The site on this phosphohistidine phosphatase from Pirellulaceae posed a problem of mixed chemistry. Its helical part set nonpolar proline, isoleucine and valine beside small serines, while the neighboring loops added glutamines, a histidine and further nonpolar patches. A nanobody had to cover the greasy surface without burying polar groups that lacked a partner.

Target sequence: MHRQTDGSGRFDETTLHSLHLLDGRPMDSRLILMRHAKSSHGDPSLSDHQRPLNPRGQRDSPRMARWLVENDLQPEIVLSSTSQRTRETLDLMLPELGEAPEIHFLDSLYLSNVESILWTISSEHRSYKQVMVLGHNPGISIVASVLSGQVIQMPTAAIAVIAAETDALESDSRAHWLEELDPHTPCRLTTFVTPKGLDSHQ

Starting nanobody sequence: QVQLQESGGGLVQAGGSLRLSCAASGNTDAIKITGWYRQAPGKEREFVAAIGSNGDTLYADSVKGRFTISRDNAKNTVYLQMNSLKPEDTAVYYCASLWNGYWGQGTQVTVSS

A model of the two together, with the target as the first chain:
């Protein structure tokens, strides 16, 4: 990886100017919930954990990564299930992400329930500001629903972006809301996108 | 506070149907999402279905197409219609407020072969 700075430390000053944007993104944590892309059922000898992506999932994965970058939602860390289909989804996304995220493959995210997913986020986010979770239904849809307060059905490769409600939190609390993530945390859905939804926007 | 009361459980033969009810009382304005979970002996509690205040629904894959969740806002009641029941559907069924963490006491469903 090439250094992006001239060694003077001026890169940090450029980053600080960028952080004066009034949209709140540089100061607020984002939770990016993603369901793996479409998988294959074509080989009955494979276990569920081993099922790979199908051709649709292979096409959708990089599209969703490009959408993340285009919308300033590039993950700094990815917490992923260990299944083949989540690994393949992430592998296909990585070339499209501008900077490689820190990646953790966690068995606790494989077909896990809501409580396990929330605990994993609180325990493993490593204080990053843009945290992606790559998982499975129904757990990933339930987490999105509980945190947003509205029912969200997540099709394959869907992305739901959750942020703290700015009106409900003082500035000191917004930076750390992922550390105390639970159903009472005041947060909202900021964006929901699917591969099919991208087809409708030209 | 919110109280949730399940009813409608019982013994049914495989292929049969049951309708569970979840009546809510108390401060029901705080309830945004109501759901059903089930727990078979020796197993972890698992998600079955959920319904939002606007009527949108979410189902576990194992029950999709066989179970239907619905609501009657006038009665503050959520229903789970369970069709084509299988012995593996045998469990205690719990109604829950997913956002607030309130749980009912549970109702037993037993599906005999």
């Amino acid at each position: 990886m090439h250094r992006q700075t001239d060694g003077s430390g001026r890169f940090d000053e450029t980053t600080l100017h960028s952080l004066h944007l009034l949209d709140g993104r540089p100061m607020d944590s984002r939770l990016i919930l993603m369901r793996h892309a479409k998988s294959s059922h074509g080989d009955p000898s494979l276990s569920d954990h081993q099922r790979p992506l199908n051709p649709r999932g292979q096409r959708d994965s990089p599209r969703m990564a490009r959408w993340l970058v285009e919308n300033d939602l590039q993950p700094e860390i990815v917490l992923s299930s260990t299944s083949q289909r989540t690994r393949e989804t992430l592998d296909l996304m990585l070339p499209e992400l501008g900077e490689a995220p820190e990646i953790h493959f966690l068995d606790s995210l494989y077909l896990s329930n809501v409580e396990s997913i929330l605990w994993t986020i609180s325990s493993e986010h490593r204080s990053y500001k843009q945290v992606m979770v790559l998982g499975h239904n129904p757990g990933i849809s339930i987490v999105a629903s509980v945190l947003s307060g509205q029912v969200i059905q997540m099709p394959t490769a869907a992305i739901a972006v959750i942020a703290a409600e700015t009106d409900a939190l003082e500035s000191d609390s917004r930076a750390h809301w992922l550390e105390e993530l639970d159903p009472h945390t005041p947060c909202r859905l900021t964006t929901f996108v699917t591969p099919k939804g991208l087809d409708s926007h030209q | 506070q919110v109280q949730l009361q399940e009813s409608g459980g019982g013994l049914v033969q495989a292929g049969g149907s049951l309708r569970l009810s979840c009546a809510a009382s108390g401060n029901t304005d705080a309830i945004k999402i109501t759901g059903w979970y089930r727990q078979a002996p020796g197993k972890e509690r698992e998600f079955v279905a959920a319904i939002g205040s606007n009527g949108d629904t979410l189902y576990a894959d194992s029950v999709k197409g066989r179970f239907t969740i619905s609501r009657d806002n006038a009665k503050n009641t959520v229903y789970l219609q369970m069709n084509s029941l299988k012995p593996e559907d045998t469990a205690v069924y719990y109604c829950a407020s997913l956002w607030n963490g309130y749980w009912g006491q549970g109702t037993q469903v037993t599906v005999s072969s």

All structures were computed, and every effect described came from a model's assessment of the interface, not from measurement. Residues were numbered sequentially along each chain, not by an antibody scheme. Each round mutated the current lead, initially the starting nanobody, and was compared with it.

## Round 1: L98->W

Binder L98, in CDR3, rested against V146 on the target's helical surface. Replacing it with tryptophan was predicted to weaken binding severely, and the mutation was dropped.

The model could no longer place the nanobody with confidence. Both residues are hydrophobic, so shape was the likelier problem: a rigid double ring may not have fitted where leucine did.

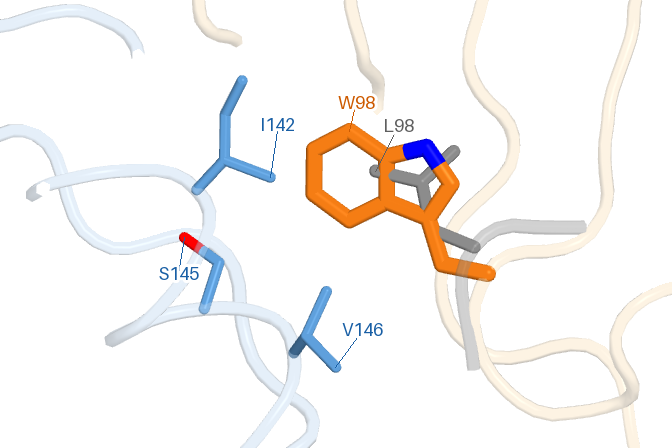
L98->W is laid onto the earlier pose near target I142, S145 and V146, with the old side chain in gray, the new one in orange and target residues in blue. Dashes in these pictures mark polar contacts in a single prediction; a bond that most other predictions lack is treated as absent in the text.

## Round 2: L58->K and W99->V

In CDR2, L58 lay against target S141, I142 and Q153, while W99 in CDR3 covered target V146, L147 and P183. The predicted effect of introducing lysine and valine together was strongly negative, so the lead stayed unchanged.

No reliable complex emerged. Lysine may have brought a charge too close to nonpolar I142, and valine offered neither tryptophan's reach nor a polar group. Their separate contributions could not be determined.

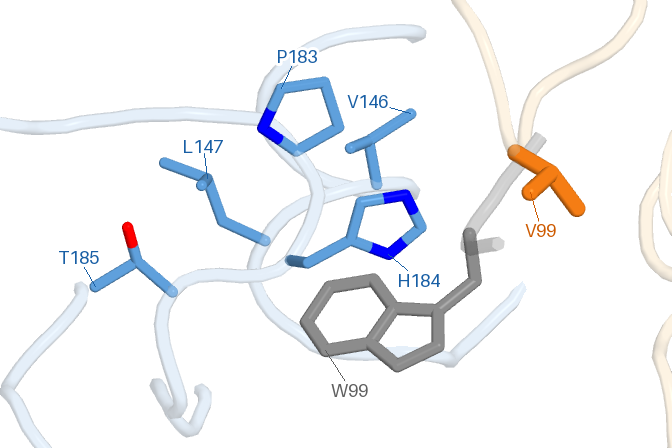
W99->V is shown with target V146, L147, P183, H184 and T185.

## Round 3: I33->S

I33, in CDR1, touched the target's helical S145. Serine in its place was predicted to be highly deleterious and was not kept.

The binding arrangement became uncertain. Pairing serine with serine might seem attractive, but the change removed most of a branched hydrocarbon side chain, whose bulk probably helped seat the nanobody.

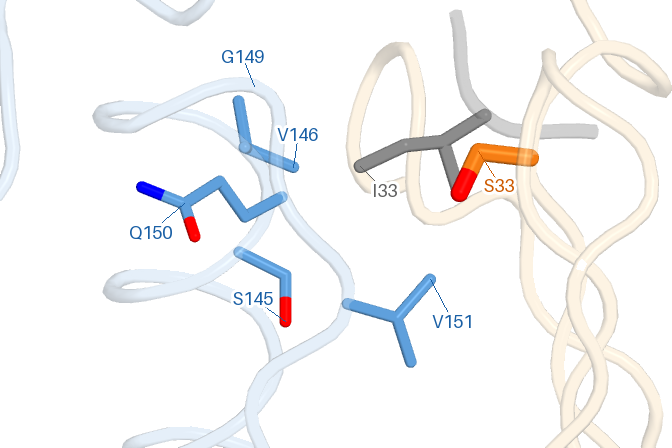
I33->S is shown with target S145, V146, G149, Q150 and V151.

## Round 4: T57->I

CDR2 residue T57 only grazed target V151 and Q153. Isoleucine was predicted to weaken binding greatly, leaving the starting design as the lead.

The variant had no dependable docking geometry. The mutation preserved threonine's branching while exchanging its hydroxyl for more hydrocarbon, but such faint original contacts did not explain so large a loss.

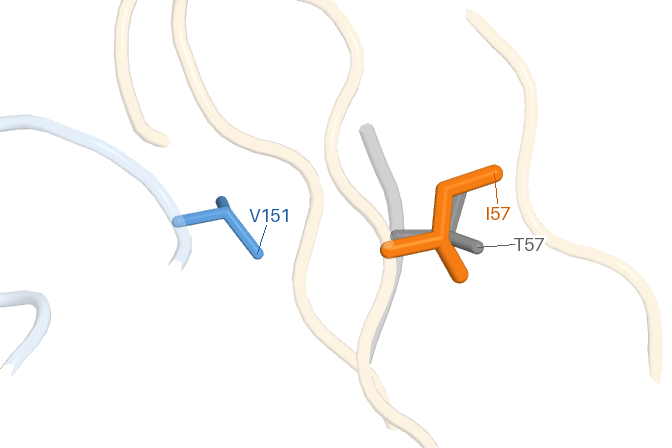
T57->I is laid onto the earlier pose beside target V151.

## Round 5: D29->R

D29, in CDR1, had no persistent contact with the target. Reversing its charge with arginine was predicted to strengthen binding, and this variant became the current lead.

R29 made no lasting contact either, so direct interactions did not account for the gain. Longer-range electrostatics or a change in the loop's preferred shape were possible causes.

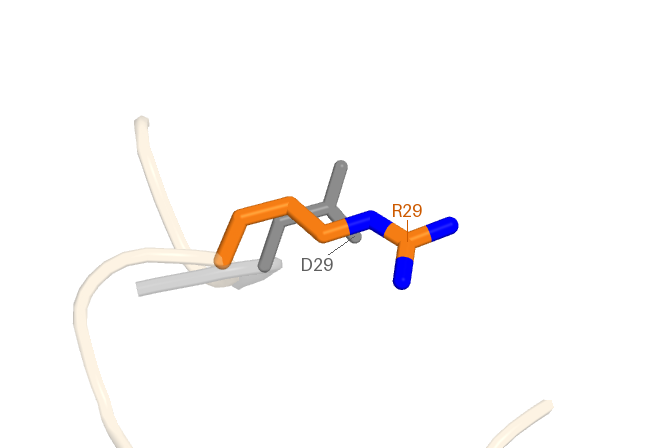
D29->R is shown, with no target residue near enough to be drawn.

## Round 6: I51->M

I51, in CDR2, brushed target V151. Methionine had a strongly negative predicted effect and was discarded.

The model did not settle on a trustworthy complex. Since I51 offered the target so little, its role may have been structural, with its compact, branched side chain supporting CDR2 better than a flexible one could.

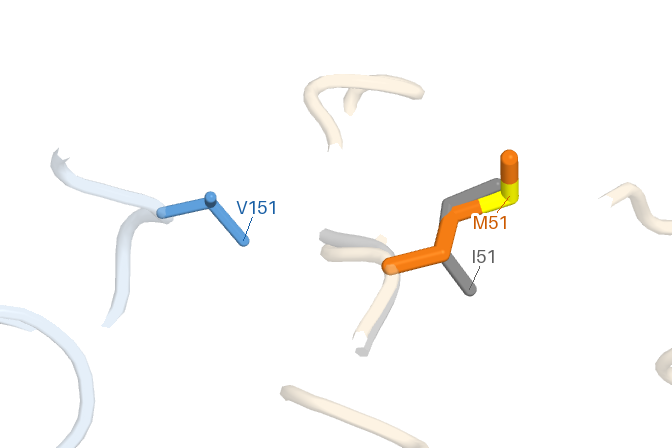
I51->M is shown beside target V151.

## Round 7: K32->S and T57->I

CDR1 residue K32 skimmed target G149, and in the current lead T57 formed a backbone hydrogen bond to target Q153. Changing them to serine and isoleucine was predicted to be neutral, and neither mutation was carried forward.

Neither new residue kept a steady hold on the target, and the nanobody shifted. I33 left target S145, while framework Y37 took over from F47 against target P138 and I142. Binder E44 also approached the like-charged target D48.

These changes may have roughly balanced. T57->I was evidently tolerated here, unlike in round 4, although the difference could have come from S32, R29 or both.

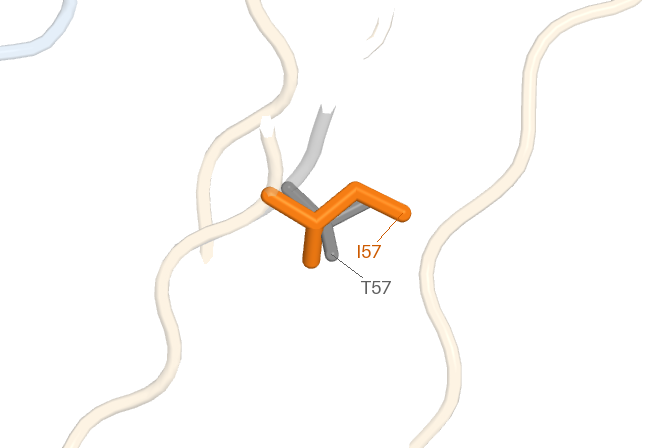
T57->I is shown with the old binder laid onto the new pose and no target residue close enough to draw.

## Round 8: D56->E and N100->H

D56 in CDR2 leaned on target V151, and N100 in CDR3 lightly touched target P183. Glutamate and histidine at these positions were together predicted to weaken binding, so the lead was retained.

E56 still met V151, and H100 remained at the fringe of P183. The unchanged contacts did not explain the decline or reveal which mutation caused it.

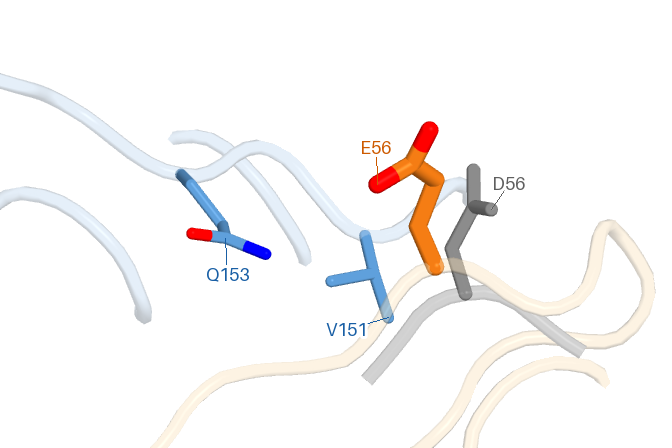
D56->E is shown with target V151 and Q153.

## Round 9: S53->R and D56->N

Within CDR2, S53 had no consistent target partner, whereas D56 sat against target V151. The combination of arginine and asparagine was predicted to be beneficial, and both joined R29 in the current lead.

R53 stayed out of steady contact. N56 preserved the packing on V151 and added a hydrogen bond to its backbone. Asparagine is about the size of aspartate, but it is uncharged and can donate hydrogen bonds, which plausibly suited this nonpolar neighbor better than either acid. The pair also made the binder more positive, so the gain could not be assigned to that bond alone.

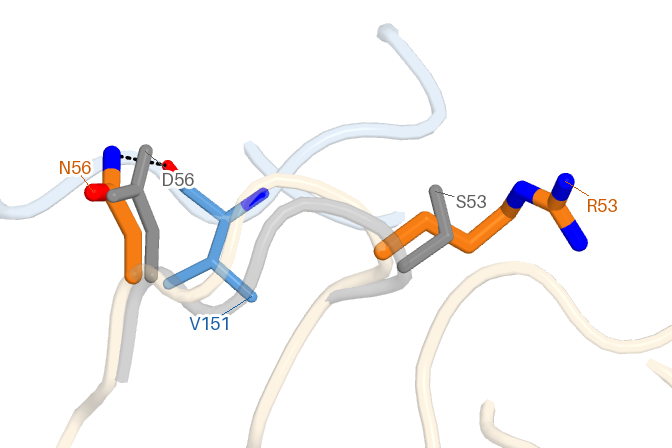
D56->N and S53->R are shown with target V151.

## Round 10: K32->L

K32 made only glancing contact with target G149. With leucine there, binding was predicted to weaken sharply, and the mutation was rejected.

No convincing placement remained. Serine had been tolerated in round 7, albeit in another background, so positive charge did not appear essential. This edge position may simply have preferred a polar residue.

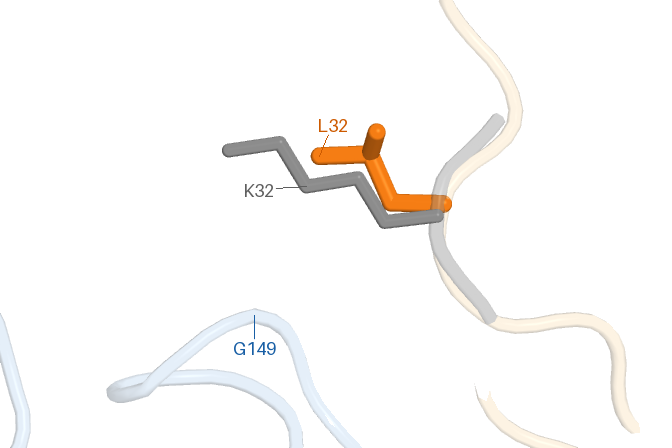
K32->L is laid onto the earlier pose next to target G149.

## Round 11: W99->Q

In the current lead, W99 spread across target L118, V146, L147, L181, D182 and P183. The predicted effect of glutamine was positive, and Q99 was carried forward.

Q99 gave up most of that coverage but still packed against V146. It hydrogen-bonded to the backbone of V146 and also made a backbone hydrogen bond to target H184. Well-placed polar interactions apparently outweighed the broad aromatic contact. Valine, tried in round 2, had no side-chain amide to offer.

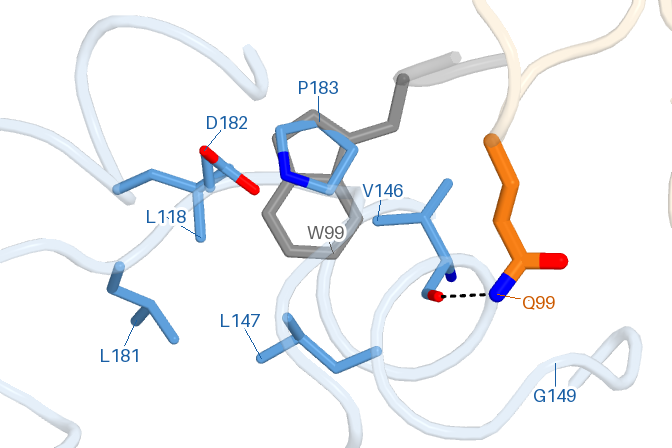
W99->Q is shown with target L118, V146, L147, G149, L181, D182 and P183.

## Round 12: I33->V

By this point I33 nestled against target S145, G149, Q150 and V151. Shortening it to valine was predicted to be very deleterious, so isoleucine stayed.

V33 retained Q150 and V151 but lost S145 and G149, while binder K32 came to rest on G149. Removing a single carbon seemed enough to loosen the fit between helix and loop, consistent with the earlier loss from serine.

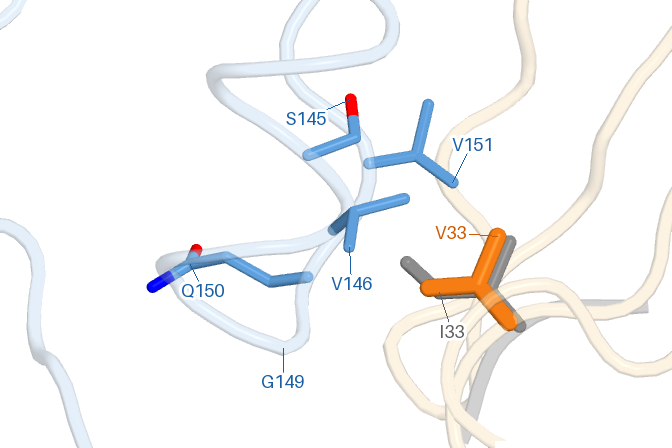
I33->V is shown with target S145, V146, G149, Q150 and V151.

## Round 13: Q99->Y

Q99 combined packing on target V146 with hydrogen bonds to V146 and H184. Tyrosine was predicted to weaken binding substantially and was not adopted.

Y99 still touched V146, but both hydrogen bonds disappeared. It did not recover tryptophan's wider coverage either, and so probably lacked the advantages of both predecessors.

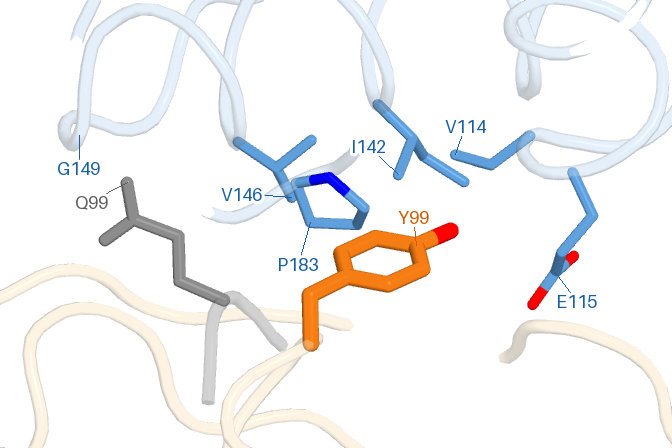
Q99->Y is shown with target V114, E115, I142, V146, G149 and P183.

## Round 14: I33->R

I33 bridged target S145 and the loop residues G149, Q150 and V151. Arginine had a large negative predicted effect, and the lead stood.

The complex could not be modelled confidently. A long, charged side chain probably fitted poorly among these uncharged residues. Together with serine and valine, it suggested a narrow preference for isoleucine's size and nonpolar character.

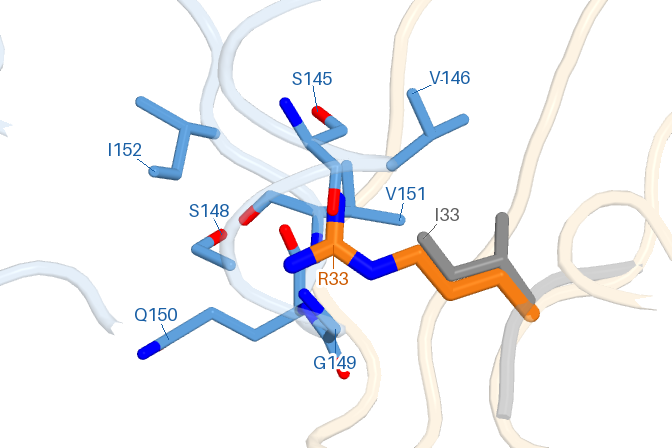
I33->R is laid onto the earlier pose among target S145, V146, S148, G149, Q150, V151 and I152.

## Round 15: I51->Q and L98->V

I51 lay at the margin of target V151, and L98 pressed on target V146. Substituting glutamine and valine was predicted to be strongly deleterious, and both were set aside.

Q51 still just reached V151, while V98 made only faint contact with I142 and V146. Shorter valine may have left a gap, and glutamine may have disturbed the support for CDR2. Neither effect was isolated.

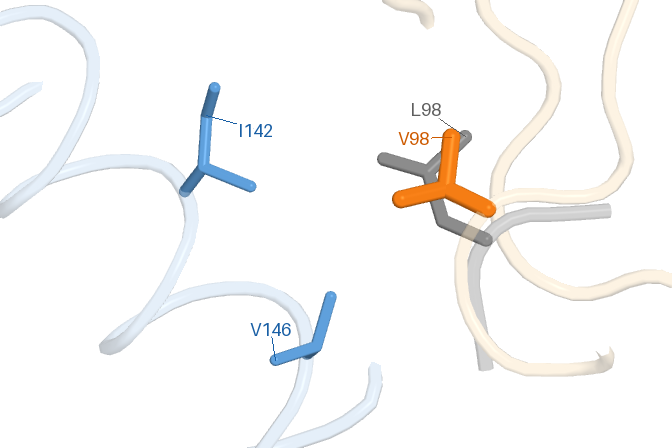
L98->V is shown with target I142 and V146.

## What the predictions favored

The best design was the lead from round 11, carrying D29->R, S53->R, D56->N and W99->Q. Its interface was modelled with confidence, and it was predicted to bind far more strongly than the starting nanobody.

Final nanobody sequence: QVQLQESGGGLVQAGGSLRLSCAASGNTRAIKITGWYRQAPGKEREFVAAIGRNGNTLYADSVKGRFTISRDNAKNTVYLQMNSLKPEDTAVYYCASLQNGYWGQGTQVTVSS

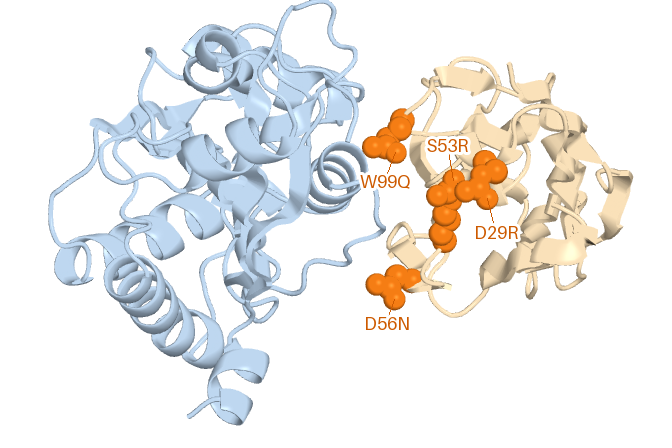
The whole final complex is shown with the target in pale blue, the binder in pale orange and side chains that differ from the start as orange spheres.

The predictions favored closely fitted nonpolar side chains on the helical surface: binder I33 spanning target S145 and the adjoining loop, L98 on V146, L58 against S141, I142 and Q153, and F47 over P138 and I142. Support was firmest for I33, since L58 was changed only in a pair and F47 was never mutated.

Alongside this packing, they favored neutral amides able to bond to the target's backbone, with N56 at V151 and Q99 at V146. Arginines were accommodated away from direct contact, at binder positions 29 and 53, though only R29 was tested alone.

The changes to avoid were shrinking or charging I33, resizing L98 and trading Q99 for an aromatic ring. Even lightly touching residues such as K32 and I51 called for caution, because replacing them with leucine and methionine, respectively, carried large predicted costs.